Nanobody design against a DUF4258 domain-containing protein

The nanobody covered a surface formed by the N-terminal loop, the end of a helix and neighbouring strands and loops of its target, a DUF4258 domain-containing protein from Chloroflexota. All structures and changes in binding were computed by a model, not measured.

Target sequence: MSANLVITDHARQRMARRNVSKQQLSFILEHGEETHCAGARLVHLRRKDIPEPLRRVDKFARLEGVTVVLSSDSPTVMTVWRNRRHGLRRIRDKPRYSC

Starting nanobody: QVKLQESGGGLVQPGGSLRLSCASSVPISIFKRLGWYRQAPGKQRELVAGIILRVIIRYADSVKGRFTISRDDAKNTVFLQMNSLTTEDTAVYYCNAHQKGRGGTSDYWGQGTQVTVSS

Predicted structure:
């Protein structure tokens, strides 16, 4: 478990709505692809970021497309959201930190 | 060619302290994950302490409160301060770094440094 991770109340509410546990949050942070934007760091989990054995495990497979937003210089989780991938909705709800 | 070199291991009495260092041939800021693993004879390699995304720190439950991981980016070095050592801490300690880049992912390991806690 992360010794110094801070999860804001907003992020905690978003995690609950999306059924993302602290363990799953840690998994995304460990494996996801980082992108830097002004004021924030985005960690996005793609299918290829999930280790092969775990892609068949629903607990981890379902995390594909989840993005965690971290503060730029601290271990603070600001929010969590899911990118959309289908048709007209593909990436239209891109993170507000578009980079 | 990323190279990681551990140092600071040795023989110490129970209750003693050691400080491990891991020097990197490249800036450590490029690594998504940095950490220390250990492997005792007949056991699987286990995470001891790690830093991910430069700021998020993890410890194994067995070392929490006794060990401290830290980094010095100017010296390209990661440290593990080990206090209140017991015989259960006897193992080879390995430095690990994980880089994620455009061309894929790479894991790098040092050769290990022996820590022996014995009376």
């Amino acid at each position: 478990m992360s010794a110094n991770l801070v999860i804001t109340d907003h992020a905690r509410q978003r995690m609950a709505r999306r059924n993302v546990s602290k363990q799953q949050l840690s998994f995304i942070l460990e494996h996801g692809e980082e992108t830097h934007c002004a004021g924030a760091r985005l960690v996005h989990l793609r299918r290829k970021d999930i280790p092969e054995p775990l892609r068949r495990v629903d607990k981890f497979a379902r995390l594909e497309g989840v993005t965690v937003v971290l503060s730029s210089d601290s271990p603070t989780v600001m929010t969590v959201w899911r990118n959309r991938r289908h048709g007209l909705r593909r990436i239209r709800d891109k993170p507000r930190y578009s980079c | 060619q990323v190279k990681l070199q551990e140092s600071g291991g040795g023989l110490v009495q129970p209750g003693g302290s050691l400080r491990l260092s891991c020097a990197s041939s490249v800036p450590i800021s490029i690594f998504k994950r940095l950490g220390w693993y250990r492997q005792a004879p007949g056991k699987q390699r286990e995470l001891v302490a790690g830093i991910i995304l430069r700021v998020i720190i993890r410890y194994a439950d067995s070392v929490k409160g006794r060990f401290t991981i830290s980094r010095d980016d100017a010296k390209n070095t990661v440290f593990l301060q080990m206090n209140s050592l017991t015989t259960e801490d006897t193992a080879v300690y390995y430095c690990n770094a994980h880089q994620k880049g455009r061309g894929g992912t790479s894991d790098y390991w040092g050769q290990g440094t022996q820590v022996t806690v014995s009376s």

Numbering is sequential along each chain and follows no antibody scheme. In each round, a script made swaps in the parent, meaning the best nanobody so far.

1. I52K, L53Y and R58P made predicted affinity fall sharply. In the parent, CDR2 residues I52 and L53 rested against target L29, while R58 formed a salt bridge with target E30. The variant could not be placed reliably. A charge beside a leucine, a bulkier ring and the lost bridge were all plausible causes.

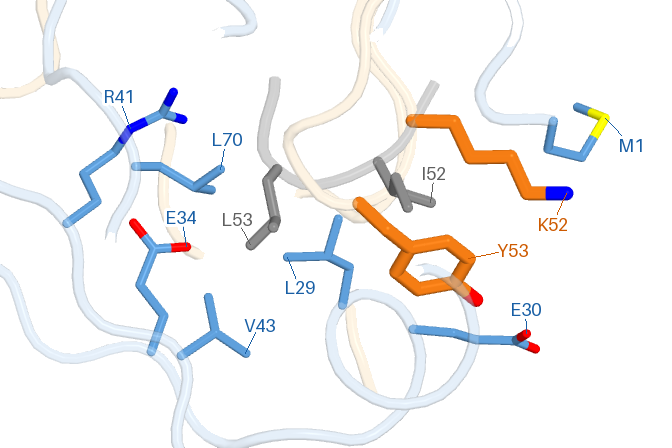
L53Y and I52K near target L29, E30 and E34, with old side chains gray, new ones orange and target residues blue. The close-ups each come from a single predicted structure, whose polar contacts are dashed; the description keeps to bonds found in a majority of the models.

2. With R33K, I56Y and I57P, predicted affinity fell steeply. Binder R33 had hydrogen-bonded to the backbone of target E30, I56 had nestled among target L5, L29, L70 and P75, and I57 had paired backbones with target A3. No dependable complex emerged. Proline lacks an amide hydrogen and may have disrupted that pairing.

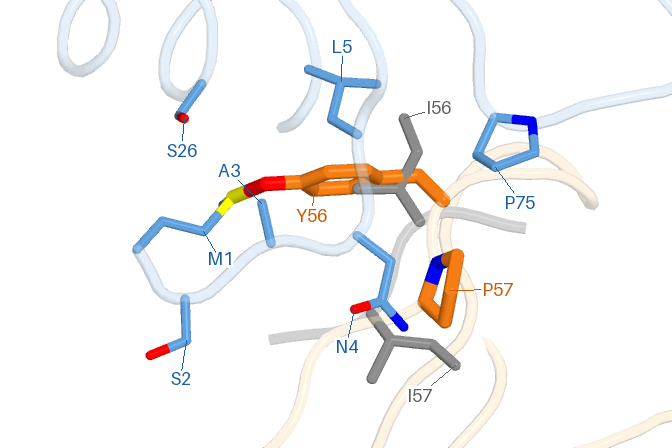
I56Y and I57P beside target A3, N4, L5 and P75.

3. Swapping in R33L, R54Y and V55W brought a large fall in predicted affinity. The parent's R54 lay near the like-charged target R41, and its V55 touched target S74 and P75. The new binding position was uncertain, but tryptophan may have crowded that loop, and leucine could not reproduce R33's side-chain hydrogen bond.

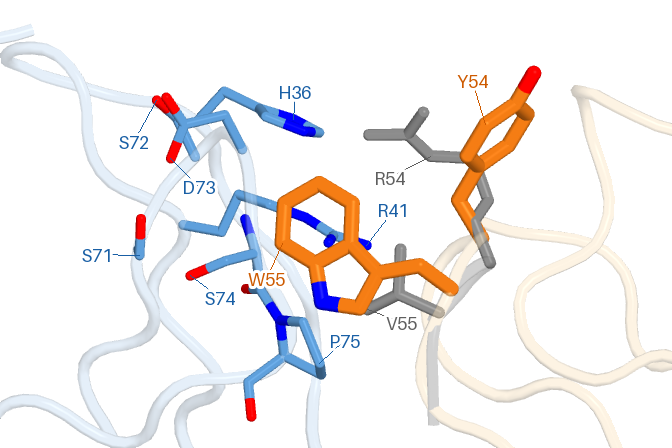
V55W and R54Y with target R41, S74 and P75.

4. Predicted affinity rose with I52L, V55I and R102D, and all three were carried forward. Binder L52 reached target E30 as well as L29, while I55 kept valine's contacts. In CDR3, where R102 had no steady partner, D102 formed a salt bridge with target K48 despite lying near the acidic target E33. Binder R54 also gained bonds to target E34 and H36. The new charge pairs may have helped, though no swap was tested alone.

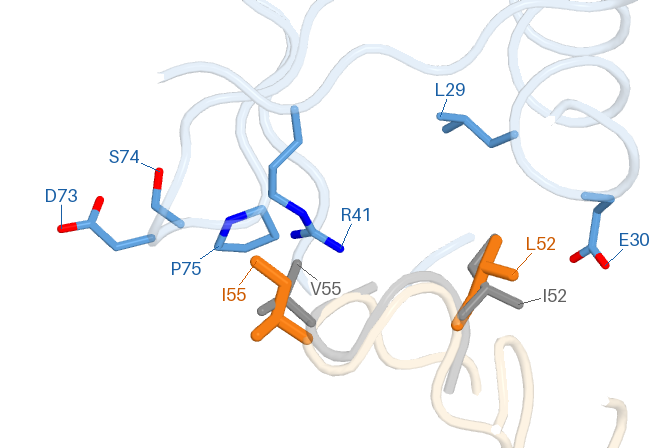
V55I and I52L with target L29, E30, S74 and P75.

5. I56N, I57N and R58H sent predicted affinity far below the new parent's. Binder I56 had lain against target L5 and P75, I57 had bonded through its backbone to target A3 and N4, and R58 had paired with target E30. The variant had no trustworthy placement. Asparagine probably suited the nonpolar patch poorly, and mostly neutral histidine was an unlikely substitute for arginine.

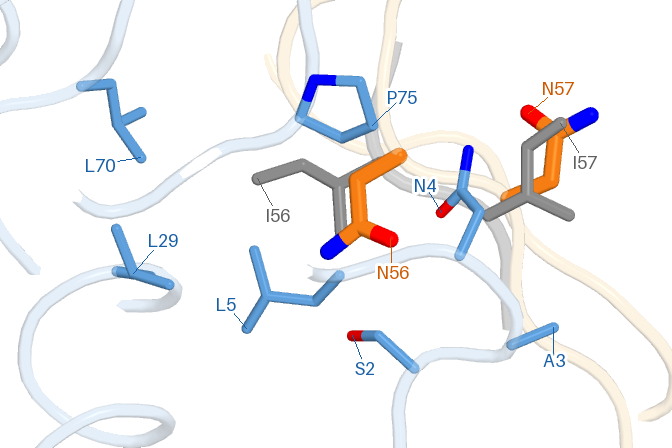
I56N and I57N, laid onto the parent's pose, near target A3, N4, L5 and P75.

6. After L53T, R54W and I56L, predicted affinity fell heavily. Binder T53 hydrogen-bonded to target E34 but lost leucine's contact with target L29 and its backbone bond to target R41. W54 traded polar bonds to target E34 and H36 for packing against R41 and S72, while L56 kept isoleucine's partners and added target L29. The losses at binder positions 53 and 54 seemed the likelier explanation.

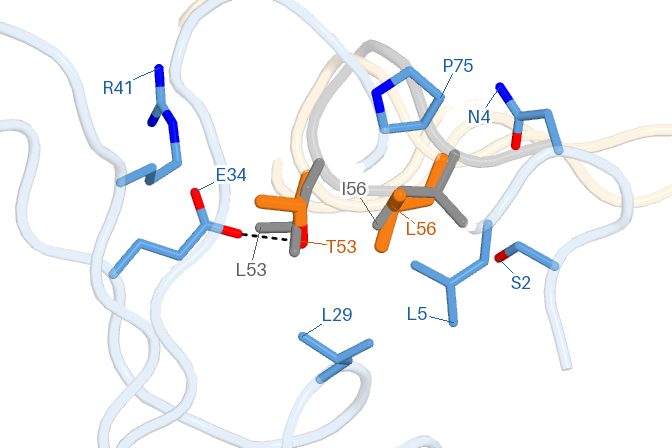
I56L and L53T among target L5, L29, E34 and R41.

7. L52I, L53V and G103F produced a steep fall in predicted affinity. Binder I52 no longer reached target E30, and V53 retained only target E34, losing L29 and the backbone bond to R41. F103, like the glycine before it, had no steady partner. The shorter, beta-branched valine may have been unable to span leucine's site.

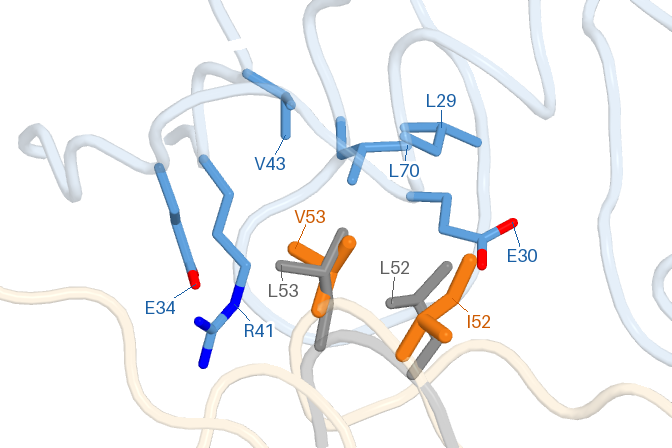
L53V and L52I facing target L29, E30, E34 and R41.

8. Predicted affinity fell with R33H and I57W. Histidine gave up the salt bridge between binder R33 and target E30. W57 lay against target N4, and its backbone pairing moved there from A3. Binder D61 gained hydrogen bonds to target M1 and S2, apparently too little to offset the missing bridge and contacts lost in CDR2.

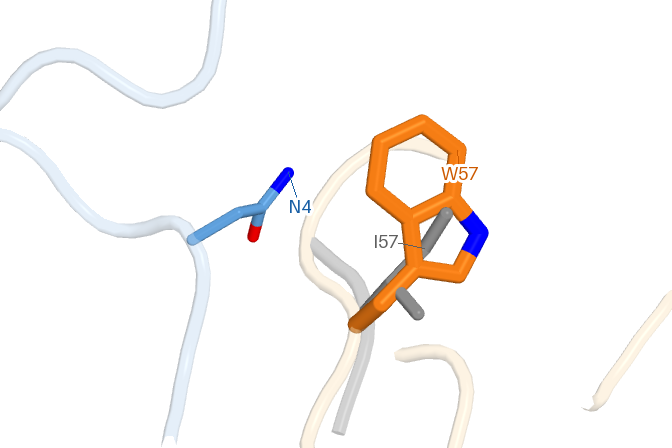
I57W next to target N4.

9. Together, K32R, R33L and L53Q caused a large fall in predicted affinity. In the parent's CDR1, K32 had hydrogen-bonded to the backbone of target L29, E30 and G32, at a helix end where exposed carbonyls tend to welcome positive charge. The variant's placement was unreliable. Arginine may have fitted there poorly, while the other swaps removed a salt-bridging group and put a polar side chain opposite target L29.

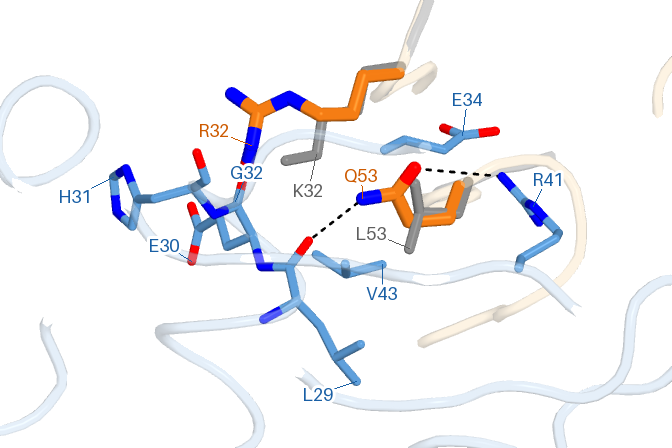
L53Q and K32R near target L29, E30, G32 and E34.

10. With R54S, G101R and S106A, predicted affinity rose, and this design became the parent. Binder S54 only grazed target R41, giving up arginine's bonds to target E34 and H36 but also its like-charge approach to R41. Relief of that repulsion may have contributed. Binder positions 101 and 106 had no steady contacts before or after, so any role they played was unexplained.

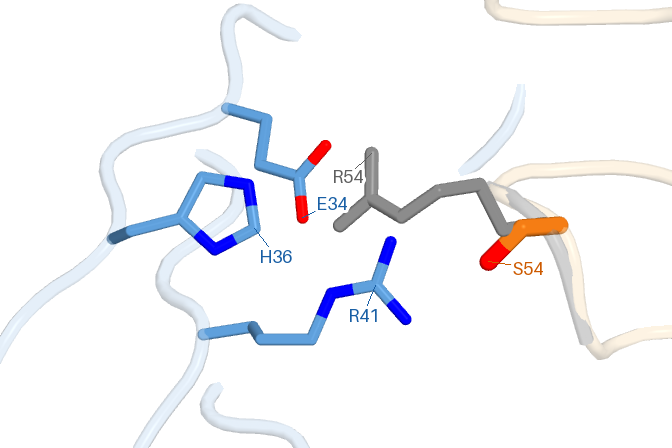
R54S beside target E34, H36 and R41.

11. Y59R and H98G gave a rise in predicted affinity, and both were kept. Where binder Y59 had leaned on target A3, R59 paired backbones with target S2. Binder I57 shifted its pairing to target N4, L47 met target M1, and R58 picked up a salt bridge to target E30. Neither residue at binder position 98 steadily touched the target. A better fit along the target's N-terminus was a possible cause.

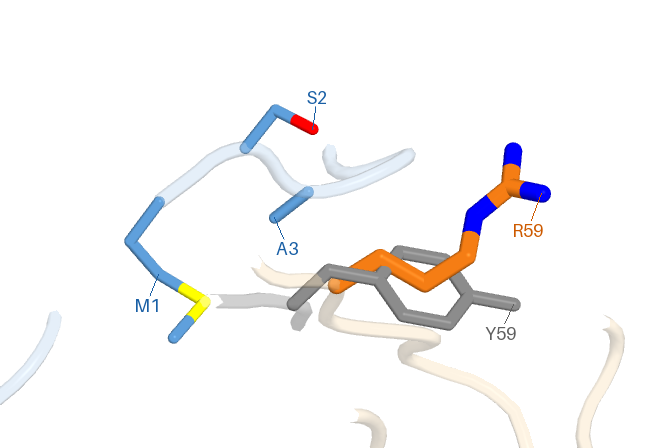
Y59R alongside target M1, S2 and A3.

12. Predicted affinity fell sharply after L53W, S54Q and K100Y. No convincing arrangement was found for the complex. Tyrosine removed the charge that had paired binder K100 with target D49, and tryptophan may have been too large for leucine's place against target L29 and E34. Binder S54 had little contact to lose.

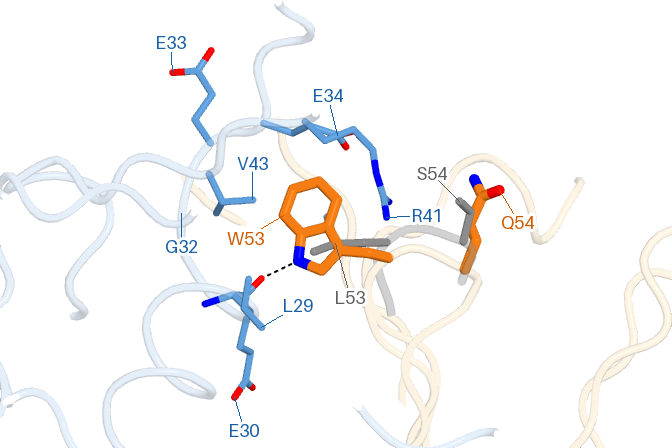
L53W and S54Q by target L29, E34 and R41.

13. K32F, I57T and R58Q left predicted affinity far lower. Binder F32 merely brushed target E30, without lysine's hydrogen bonds to the helix end. Q58 lost the salt bridge to that glutamate, as did the unchanged binder R33. T57 kept its backbone bonds to target N4 and added a side-chain bond, so the losses around target E30 were the more probable cause.

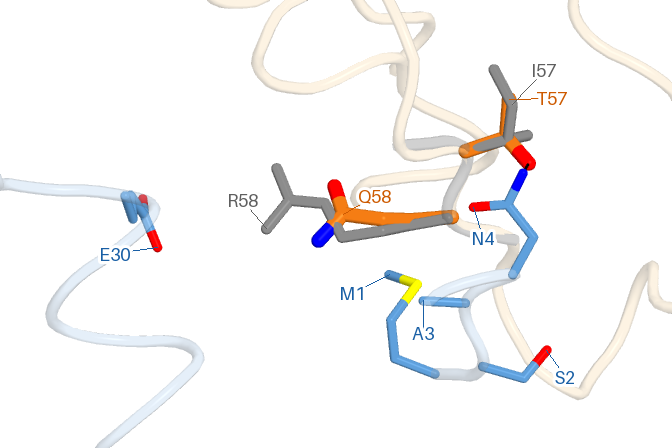
I57T and R58Q with target S2, A3, N4 and E30.

14. A large fall in predicted affinity followed L52G and G104S. Binder L52 had covered target L29 and E30, whereas G104 had only skimmed target K48. The variant could not be positioned with confidence. Glycine at 52 removed a packing side chain and may have loosened CDR2, although an effect of serine could not be excluded.

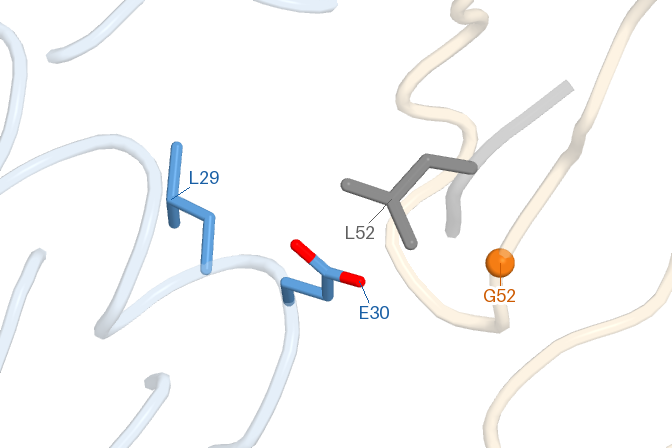
L52G opposite target L29 and E30.

15. On swapping in L53S and I57N, predicted affinity fell steeply. Binder S53 hydrogen-bonded to target E34 and kept the backbone bond to R41, but lost leucine's packing. N57 likewise retained its backbone bonds to target N4 without packing against it. Binder K32 and I55 each lost a hydrogen bond too. Polar side chains seemed a poor replacement for the nonpolar contacts.

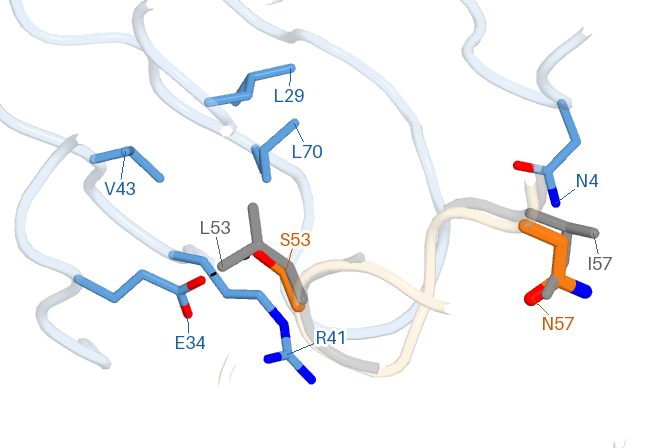
L53S and I57N near target N4, L29, E34 and R41.

16. L52A, L53N and R58L made predicted affinity fall a long way. Both of the parent's leucines had contacted target L29, and its R58 had bridged to target E30. With no reliable structure for the variant, the combined loss of nonpolar cover and charge pairing remained an inference.

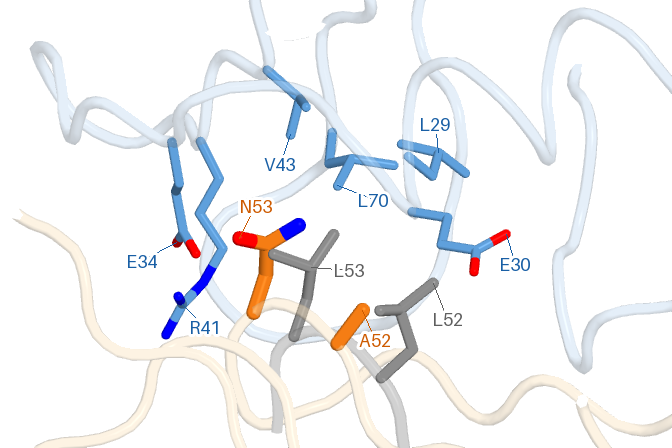
L53N and L52A facing target L29, E30 and E34.

The best design came from round 11, with predicted affinity far above the start. It carried I52L, R54S, V55I, Y59R, H98G, G101R, R102D and S106A.

Final nanobody: QVKLQESGGGLVQPGGSLRLSCASSVPISIFKRLGWYRQAPGKQRELVAGILLSIIIRRADSVKGRFTISRDDAKNTVFLQMNSLTTEDTAVYYCNAGQKRDGGTADYWGQGTQVTVSS

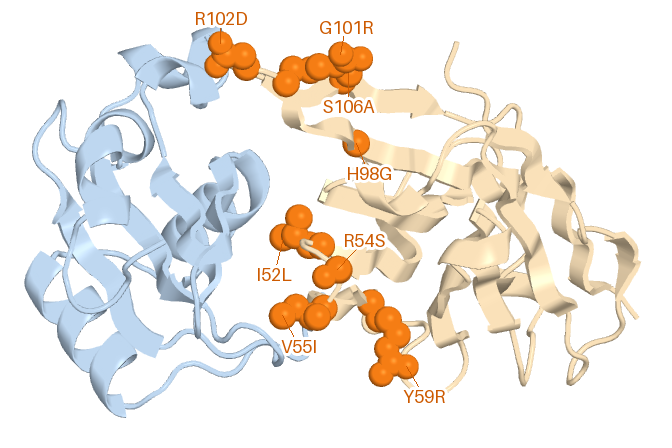
The final complex, with the target pale blue, the binder pale orange and side chains that differ from the start as orange spheres.

The predictions favored an aliphatic CDR2: leucines at binder positions 52 and 53 over target L29, I55 against target S74 and P75, and I56 against target L5. Binder positions 57 and 59 paired backbones with the target's N-terminal loop. Complementary charges surrounded this core, with binder K32 at the helix end, R33 and R58 at target E30, K100 at target D49, and D102 at target R46 and K48. A small, neutral serine served at binder position 54, beside target R41.

The predictions disfavored designs with polar, shorter or aromatic residues at binder position 53, tiny or charged ones at 52, proline in the pairing segment, or fewer positive charges around target E30. Because swaps always came in groups, these preferences were inferred from combinations.